Scientist: The target is the CHC2 zinc finger domain-containing protein from Brevibacillus laterosporus: MRDQLSVEDVKMNVDILDVIQEYVILRKSGRNYVGLCPFHSEKTGSFNVNQQEQFFKCFGCGEGGVVFTFLMKITSEPFAVVLKMLRERQENGIKRVTEGSIKKSTKKLPDKELHQISTSLA

The starting design is a 94-residue minibinder: LLRFRRRVRDARNARELYRYFRSLESEEARELFAAALYEAASRGGSGDPAVRRIAEAAFELLSEAAEEGDPDAETFMRFMRRGAEAELERLLSQ

Computed backbone of the complex, before any changes:
Amino acid sequence: MRDQLSVEDVKMNVDILDVIQEYVILRKSGRNYVGLCPFHSEKTGSFNVNQQEQFFKCFGCGEGGVVFTFLMKITSEPFAVVLKMLRERQENGIKRVTEGSIKKSTKKLPDKELHQISTSLA
Amino acid sequence: LLRFRRRVRDARNARELYRYFRSLESEEARELFAAALYEAASRGGSGDPAVRRIAEAAFELLSEAAEEGDPDAETFMRFMRRGAEAELERLLSQ
């Protein structure tokens, strides 16, 4: 029961793109981010991250899932360890934001602002 | 689900899959079709590389349509998320 609430809290507050970018070089391609899959060898990027819907899918090897899935596969750690990693990430990066005011600047609107960052280099 | 798996398997190109998705009238049918497409592109799916390539092309076509604001394509992307969540559930039940 408490673990389920922690899972939902992580889902709402952790951006899969931020996590995956620590492991994979991604470039924006429309509303998706594309790169070389870390789970198999390939020359053409078939590893896709959808930030809006918070999932990844590699069409080259078939691996896919949500942020927990990615971390379990890339670190080879069980779910409980990955959940702890993500909760600690929130504390280091979002702790002050989530205390008392969950909606302040936690809603990054990735469809527009992220697109501008990718194309404008501003 | 078996009917949608066959449609994905037998499609000749991504446009056929896109048109078929749009022709489905219920959200439940659309969700099952998106799940079948996600499954076909997974390691435990059809296993046929040609099917995976067509699924990828359909994903790209729908992603471009979603970027242009097509509400059907946006719905498809939400249903792909449910396929991704189901993958986690399978891992946790092992």

Where do they meet?

Colleague: Binder helices 3 and 4 lie against target strands and loops around Phe55, Lys57 and Phe59. Helix 5 runs from the target's Phe55 past Val66 to a hydrophobic patch of Phe68, Met72 and Phe79. Every structure and every verdict on binding here is computed, not measured.

Scientist: What does glutamine in place of the binder's own Phe59, in helix 4, do?

Colleague: Predicted affinity decreases sharply. The phenylalanine rests against target Asn32, Asn48, Phe55 and Phe59, whereas the variant cannot be placed reliably on the target. A flexible amide is probably a poor substitute for a ring among aromatic neighbors.

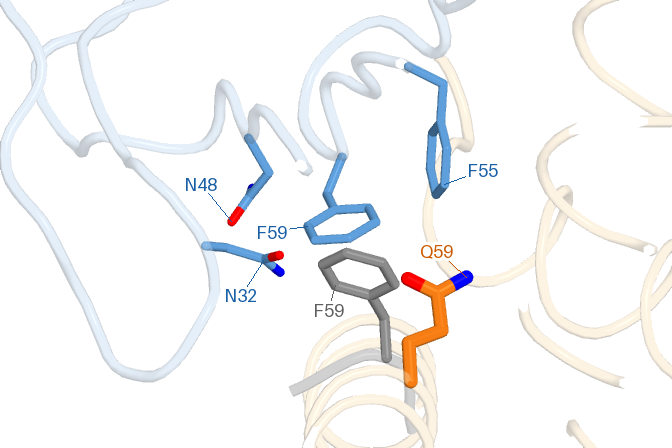
Glutamine in place of binder Phe59, with the old side chain gray, the new one orange, and target Asn32, Asn48, Phe55 and Phe59 blue. Only one of the repeated predictions is pictured each time, with dashes for its possible hydrogen bonds; the text follows the consensus of the predictions, so the two can differ.

Scientist: And tryptophan in place of Leu88, in binder helix 5?

Colleague: That ranks lower. Leucine meets target Val66 and Phe68, and tryptophan keeps both while reaching Val7 and Phe79. The added contacts don't explain the decline, though the ring may be awkwardly large here.

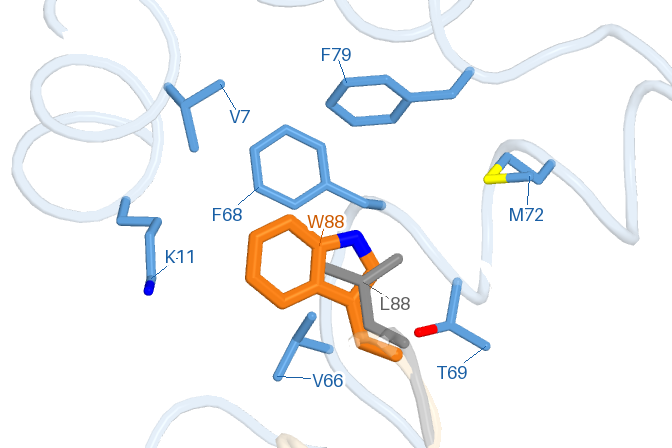
Tryptophan in place of binder Leu88, with target Val7, Val66, Phe68 and Phe79.

Scientist: How about alanine in place of Ser42 in a binder loop, with leucine in place of Arg81 in helix 5?

Colleague: The prediction is essentially unchanged, so the starting design remains the baseline. Hydrogen bonds to target Lys57 and the backbone of Glu53 and Gln54 disappear, and leucine keeps Phe55 but not Val66. However, target Lys11 loses a nearby positive charge and forms a salt bridge with binder Glu85. Gains and losses may cancel.

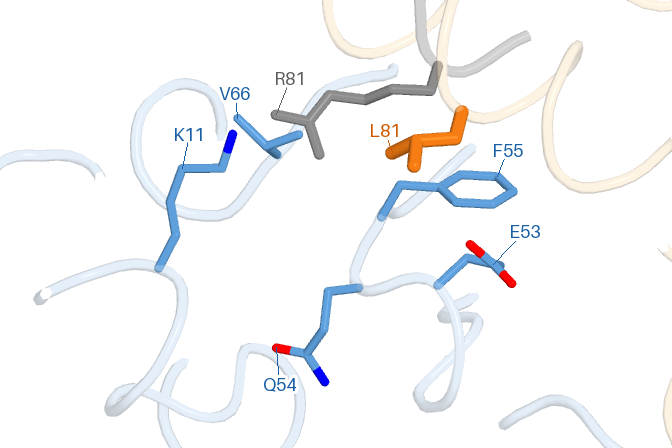
Leucine in place of binder Arg81, with target Lys11, Glu53, Gln54, Phe55 and Val66.

Scientist: What about proline in place of Glu67 in binder helix 4, and arginine in place of Leu92 in helix 5?

Colleague: The pair comes out behind. Glutamate lies against target Gly30 and Arg31, while proline only grazes Arg31. The new arginine keeps leucine's contact with target Phe79 but loses Met72. Proline may strain the helix, or a charge may suit the hydrophobic patch poorly.

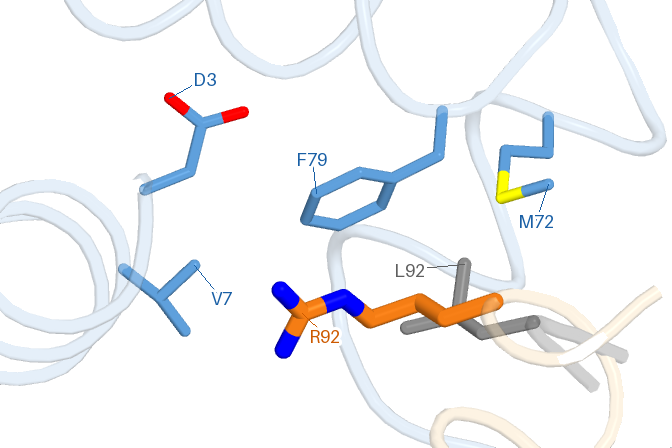
Arginine in place of binder Leu92, with target Met72 and Phe79.

Scientist: Suppose the binder has methionine in place of Glu56 in helix 4 and tryptophan in place of Glu74 in helix 5.

Colleague: The calculation disfavors that. Methionine touches target Phe59 just as glutamate does, and neither residue at 74 holds a lasting contact, so the contacts leave this unexplained.

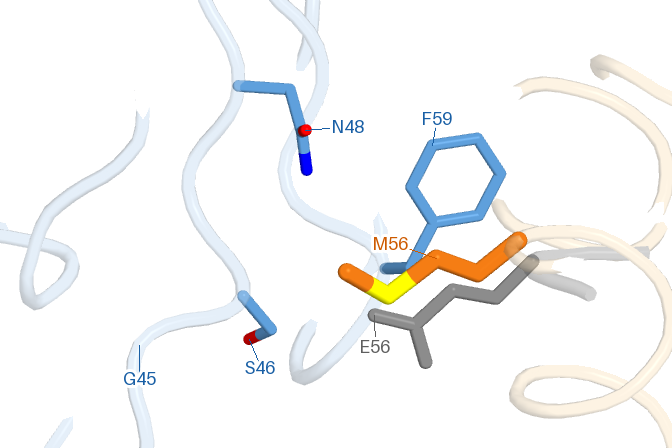
Methionine in place of binder Glu56, with target Ser46, Asn48 and Phe59.

Scientist: And tryptophan in place of Tyr38, in binder helix 3?

Colleague: The modelled interface improves, and this becomes the baseline. Tyrosine leans on target Lys57. Tryptophan keeps that contact, adds a backbone hydrogen bond with Lys57, and extends to Phe55 and Gly64. Binder Ala41 also gains a backbone-to-backbone hydrogen bond with target Gly62. The broader ring seems to cover these strands more fully.

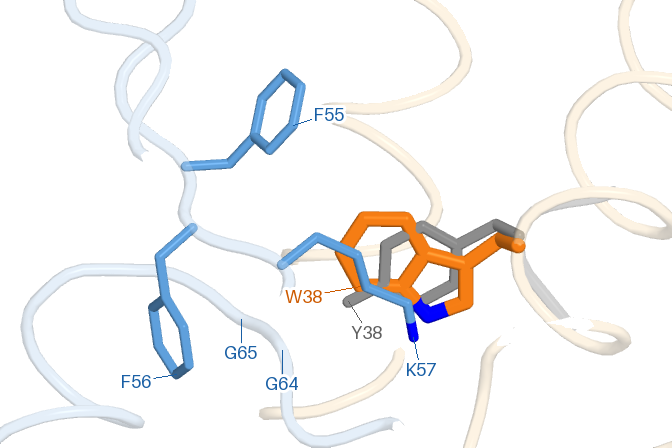
Tryptophan in place of binder Tyr38, with target Phe55, Lys57 and Gly64.

Scientist: On that binder, what about methionine in place of Glu56 with aspartate in place of Ala84, in helix 5?

Colleague: It ranks far lower, with no dependable bound arrangement. Ala84 sits against target Phe55 and Gly65, where burying a carboxylate could be costly, but the methionine may contribute too.

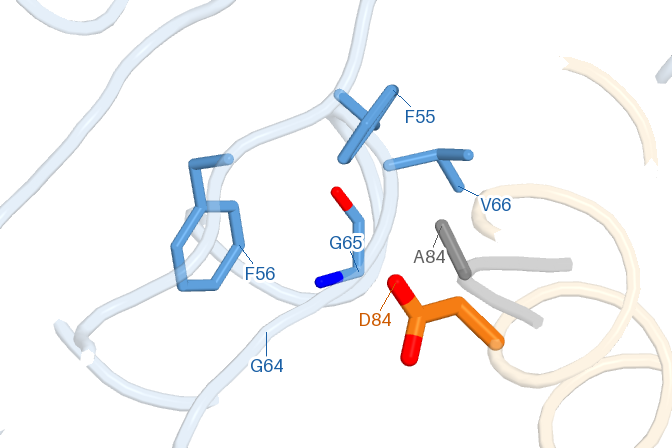
Aspartate in place of binder Ala84, with target Phe55, Gly64, Gly65 and Val66.

Scientist: What of glutamate in place of Ala84 and valine in place of Leu91, in the same binder helix?

Colleague: This variant falls far behind in the prediction. Glutamate makes a salt bridge with target Lys57 and a hydrogen bond to the Gly65 backbone, but binder Trp38 loses its hold on target Phe55 and Lys57. Valine gives up leucine's faint contact with target Thr69, Met72 and Lys73. The new polar bonds may come at the expense of more valuable packing.

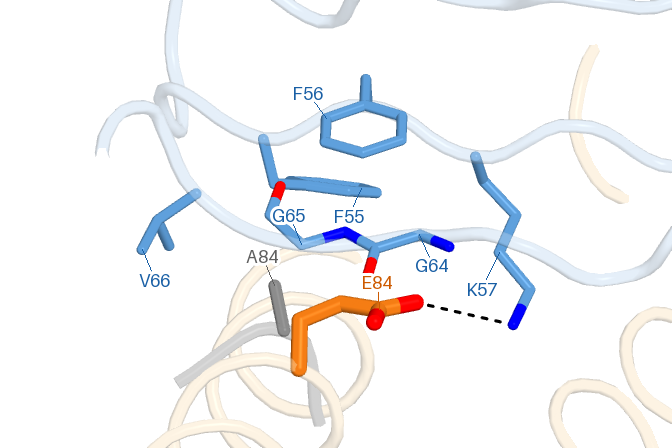
Glutamate in place of binder Ala84, with target Phe55, Lys57, Gly64 and Gly65.

Scientist: How does threonine in place of binder Glu56 fare by itself?

Colleague: Predicted affinity decreases. Threonine still meets target Phe59, but binder Ala41 loses target Phe59 and Gly62, and binder Phe59 loses target Asn32. A short, beta-branched side chain may alter how helix 4 sits and disturb its neighbors.

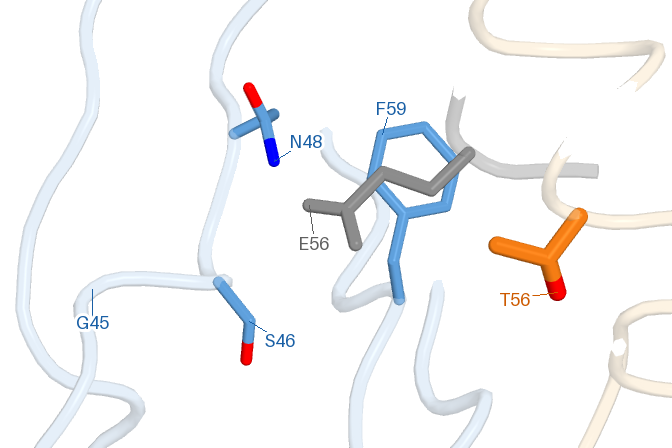
Threonine in place of binder Glu56, with target Ser46, Asn48 and Phe59.

Scientist: And proline in place of Arg43 in the binder loop, with glycine in place of Arg52 in helix 4?

Colleague: These come out ahead, and both enter the baseline. Arg43's salt bridge with target Glu63 goes, as does binder Ser42's hydrogen bond to target Lys57, and the new residues only brush the target. Yet binder Ala55 now meets target Phe59, binder Glu56 hydrogen-bonds to target Asn48, and binder Met77 reaches target Asn50. The benefit looks indirect and can't be assigned to either mutation.

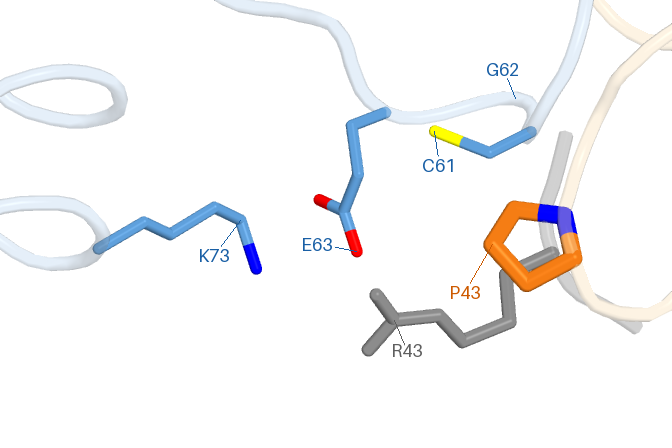
Proline in place of binder Arg43, with target Cys61, Gly62 and Glu63.

Scientist: What happens with threonine in place of Ala41, in binder helix 3, and arginine in place of Glu74?

Colleague: The calculation favors the pair, and both are carried forward. Threonine preserves alanine's contacts with target Phe59 and Gly62 and adds a hydrogen bond to Lys57. Binder Ser42 regains its bond to that lysine, although binder Phe59 loses target Asn48. Arg74 has no persistent partner, so threonine's hydroxyl is a plausible cause, but its effect isn't isolated.

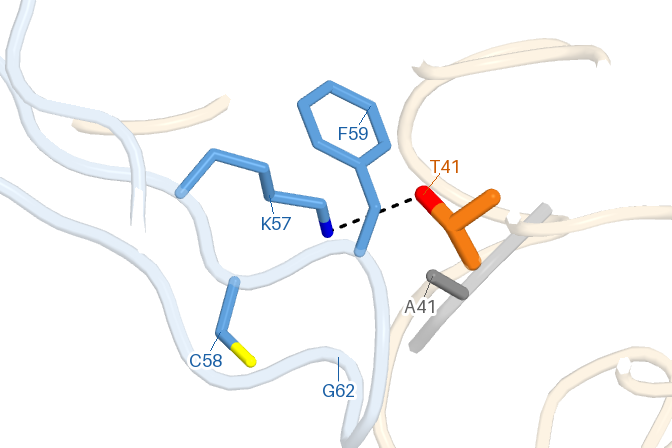
Threonine in place of binder Ala41, with target Lys57, Phe59 and Gly62.

Scientist: What if the binder has phenylalanine in place of Trp38 and, in helix 4, serine in place of Glu60?

Colleague: The modelled interface deteriorates. Phenylalanine retains target Lys57 and Gly64 but no longer reaches Phe55, while position 60 is marginal either way. Binder Glu87 and Leu91 also lose target Gly64 and Met72, respectively. The smaller ring may be responsible, though serine could share the cost.

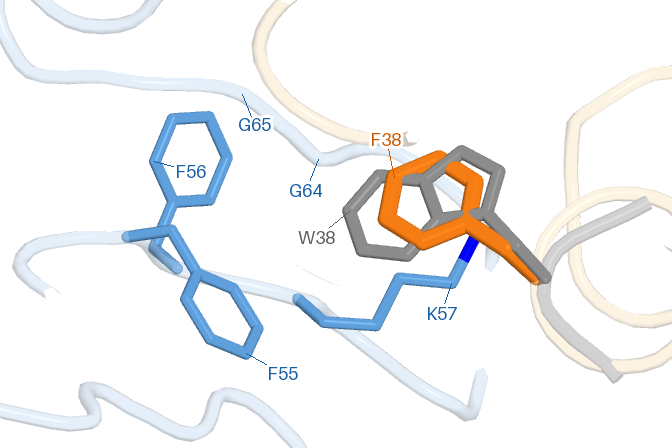
Phenylalanine in place of binder Trp38, with target Phe55, Lys57 and Gly64.

Scientist: And isoleucine in place of the binder's Glu56, with histidine in place of Ala84?

Colleague: That is strongly disfavored by the calculation. Isoleucine keeps target Phe59 but loses Ser46 and the hydrogen bond to Asn48. Histidine touches target Gly65 and Val66, giving up Phe55, and binder Trp38 loses its backbone bond with target Lys57. Crowding at 84 and lost polarity at 56 could both matter.

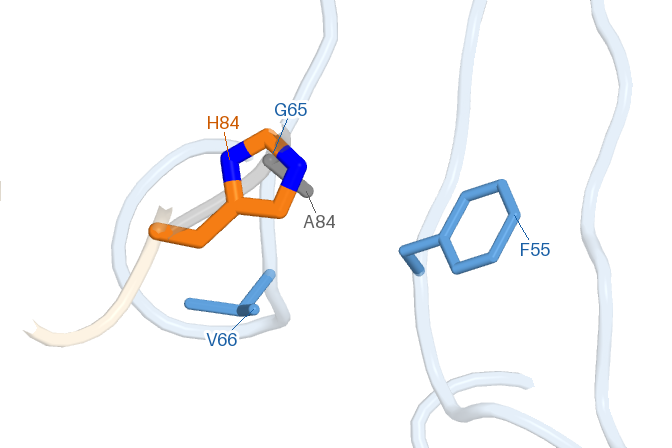
Histidine in place of binder Ala84, with target Phe55, Gly65 and Val66.

Scientist: How about aspartate in place of Glu60 and glutamate in place of Ser63, both in binder helix 4?

Colleague: The variant ranks lower. Serine's hydrogen bond to target Asn32 becomes simple packing, and position 60 stays peripheral. Despite some gains elsewhere, binder Met77 leaves target Asn50 and Phe55, and binder Arg74 approaches the similarly charged target Arg31. The longer side chain at 63 may shift the fit.

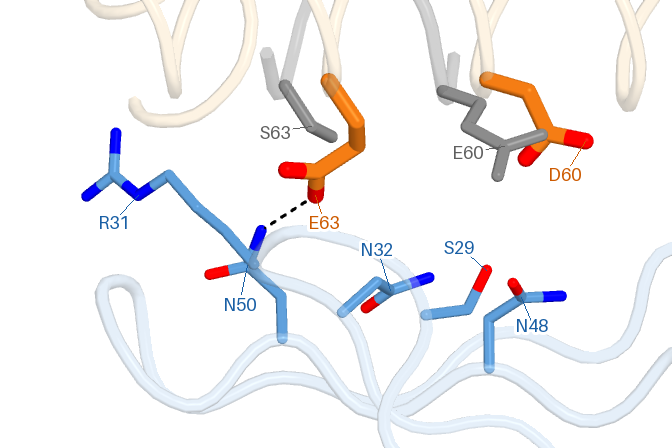
Glutamate in place of binder Ser63 and aspartate in place of Glu60, with target Arg31, Asn32, Asn48 and Asn50.

Scientist: What does methionine in place of binder Pro43 do?

Colleague: It ranks about level, so proline stays. In this baseline, proline rests on target Gly62 and Glu63. Methionine instead meets target His40, Gly60 and Cys61, with a backbone hydrogen bond to Gly60. Binder Thr41 and Ser42 also trade contacts, suggesting that the loop has another, comparable way to sit.

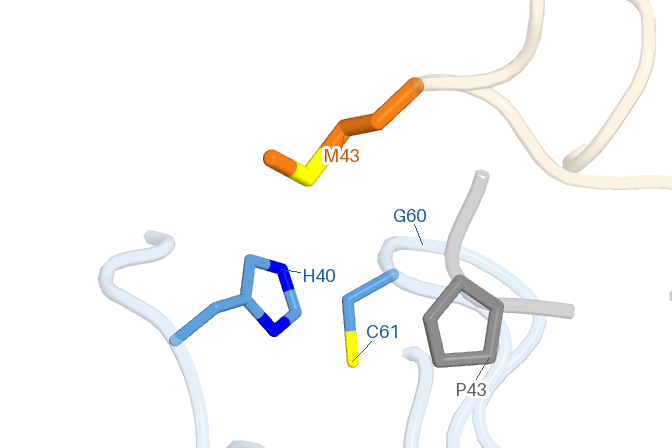
Methionine in place of binder Pro43, with the old binder overlaid on the new pose beside target His40, Gly60 and Cys61.

Scientist: And glutamine in place of binder Trp38, with isoleucine in place of Met80 in helix 5?

Colleague: Predicted affinity decreases greatly. Isoleucine maintains methionine's contact with target Phe55, but glutamine merely skims Lys57, and binder Ser42, Glu87 and Leu91 lose contacts too. Removing the ring is the likelier cause, although the mutations aren't separated.

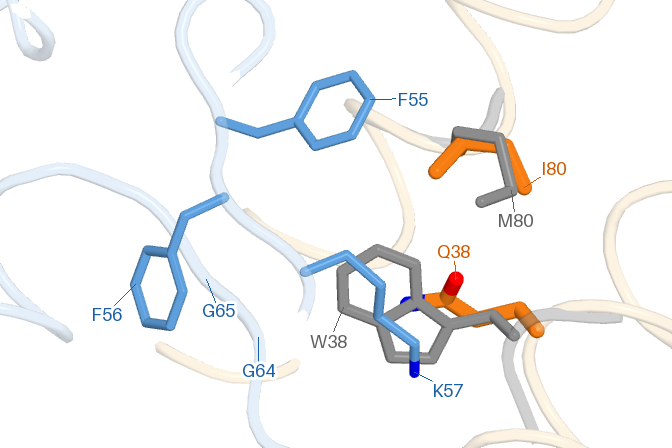
Glutamine in place of binder Trp38 and isoleucine in place of Met80, with target Phe55, Lys57 and Gly64.

Scientist: What about tyrosine in place of the binder's Trp38, with threonine in place of Ser42?

Colleague: It comes out far behind in the prediction. Tyrosine holds target Lys57 but misses Phe55 and Gly64, and threonine lacks serine's hydrogen bond to Lys57. This fits the earlier preference for tryptophan, and the extra methyl may also hinder the loop.

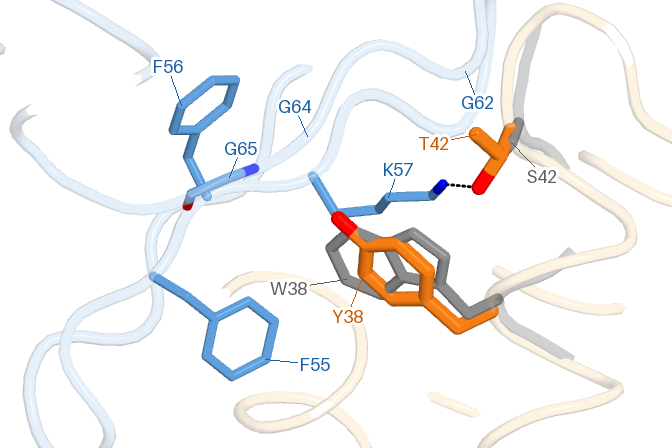
Tyrosine in place of binder Trp38 and threonine in place of Ser42, with target Phe55, Lys57, Gly62 and Gly64.

Scientist: Which design is best overall?

Colleague: The binder carrying Trp38, Thr41, Pro43, Gly52 and Arg74 ranks far higher than the start, and its interface is predicted with confidence: LLRFRRRVRDARNARELYRYFRSLESEEARELFAAALWEATSPGGSGDPAVGRIAEAAFELLSEAAEEGDPDARTFMRFMRRGAEAELERLLSQ

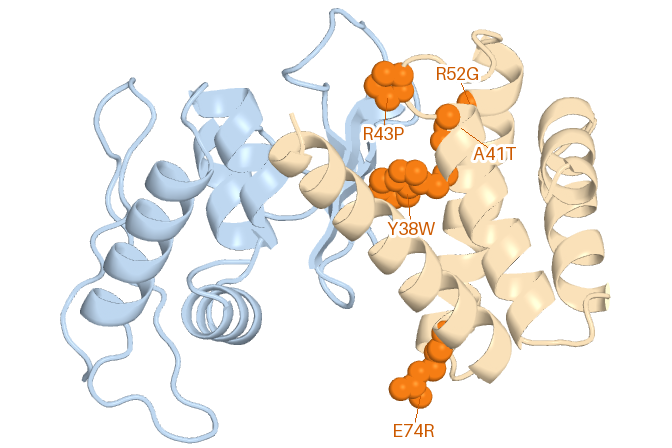
The whole final complex, with the target pale blue, the binder pale orange and side chains that differ from the start as orange spheres.

Scientist: So what does this target want from a binder?

Colleague: The predictions favor aromatic cover for its strands: tryptophan at binder position 38, spanning target Phe55, Lys57 and Gly64, and phenylalanine at binder position 59, against target Phe55 and Phe59. Around these rings they favor hydrogen bonds, from binder Thr41 and Ser42 to target Lys57, binder Glu56 to target Asn48, and binder Ser63 to target Asn32. Along binder helix 5 they favor a small alanine at 84 and leucines at 88 and 92 for the hydrophobic patch. Loop position 43 accepts proline or methionine.

The calculations argue against glutamine at binder position 59, smaller residues at 38, bulk or charge at 84, tryptophan at 88, and hydrophobic or beta-branched replacements at 56. Many of these preferences, including that at 84, rest on paired mutations and are less certain. Overall, the predictions favor preserving the packing around target Phe55 and Lys57 over adding a contact that displaces it.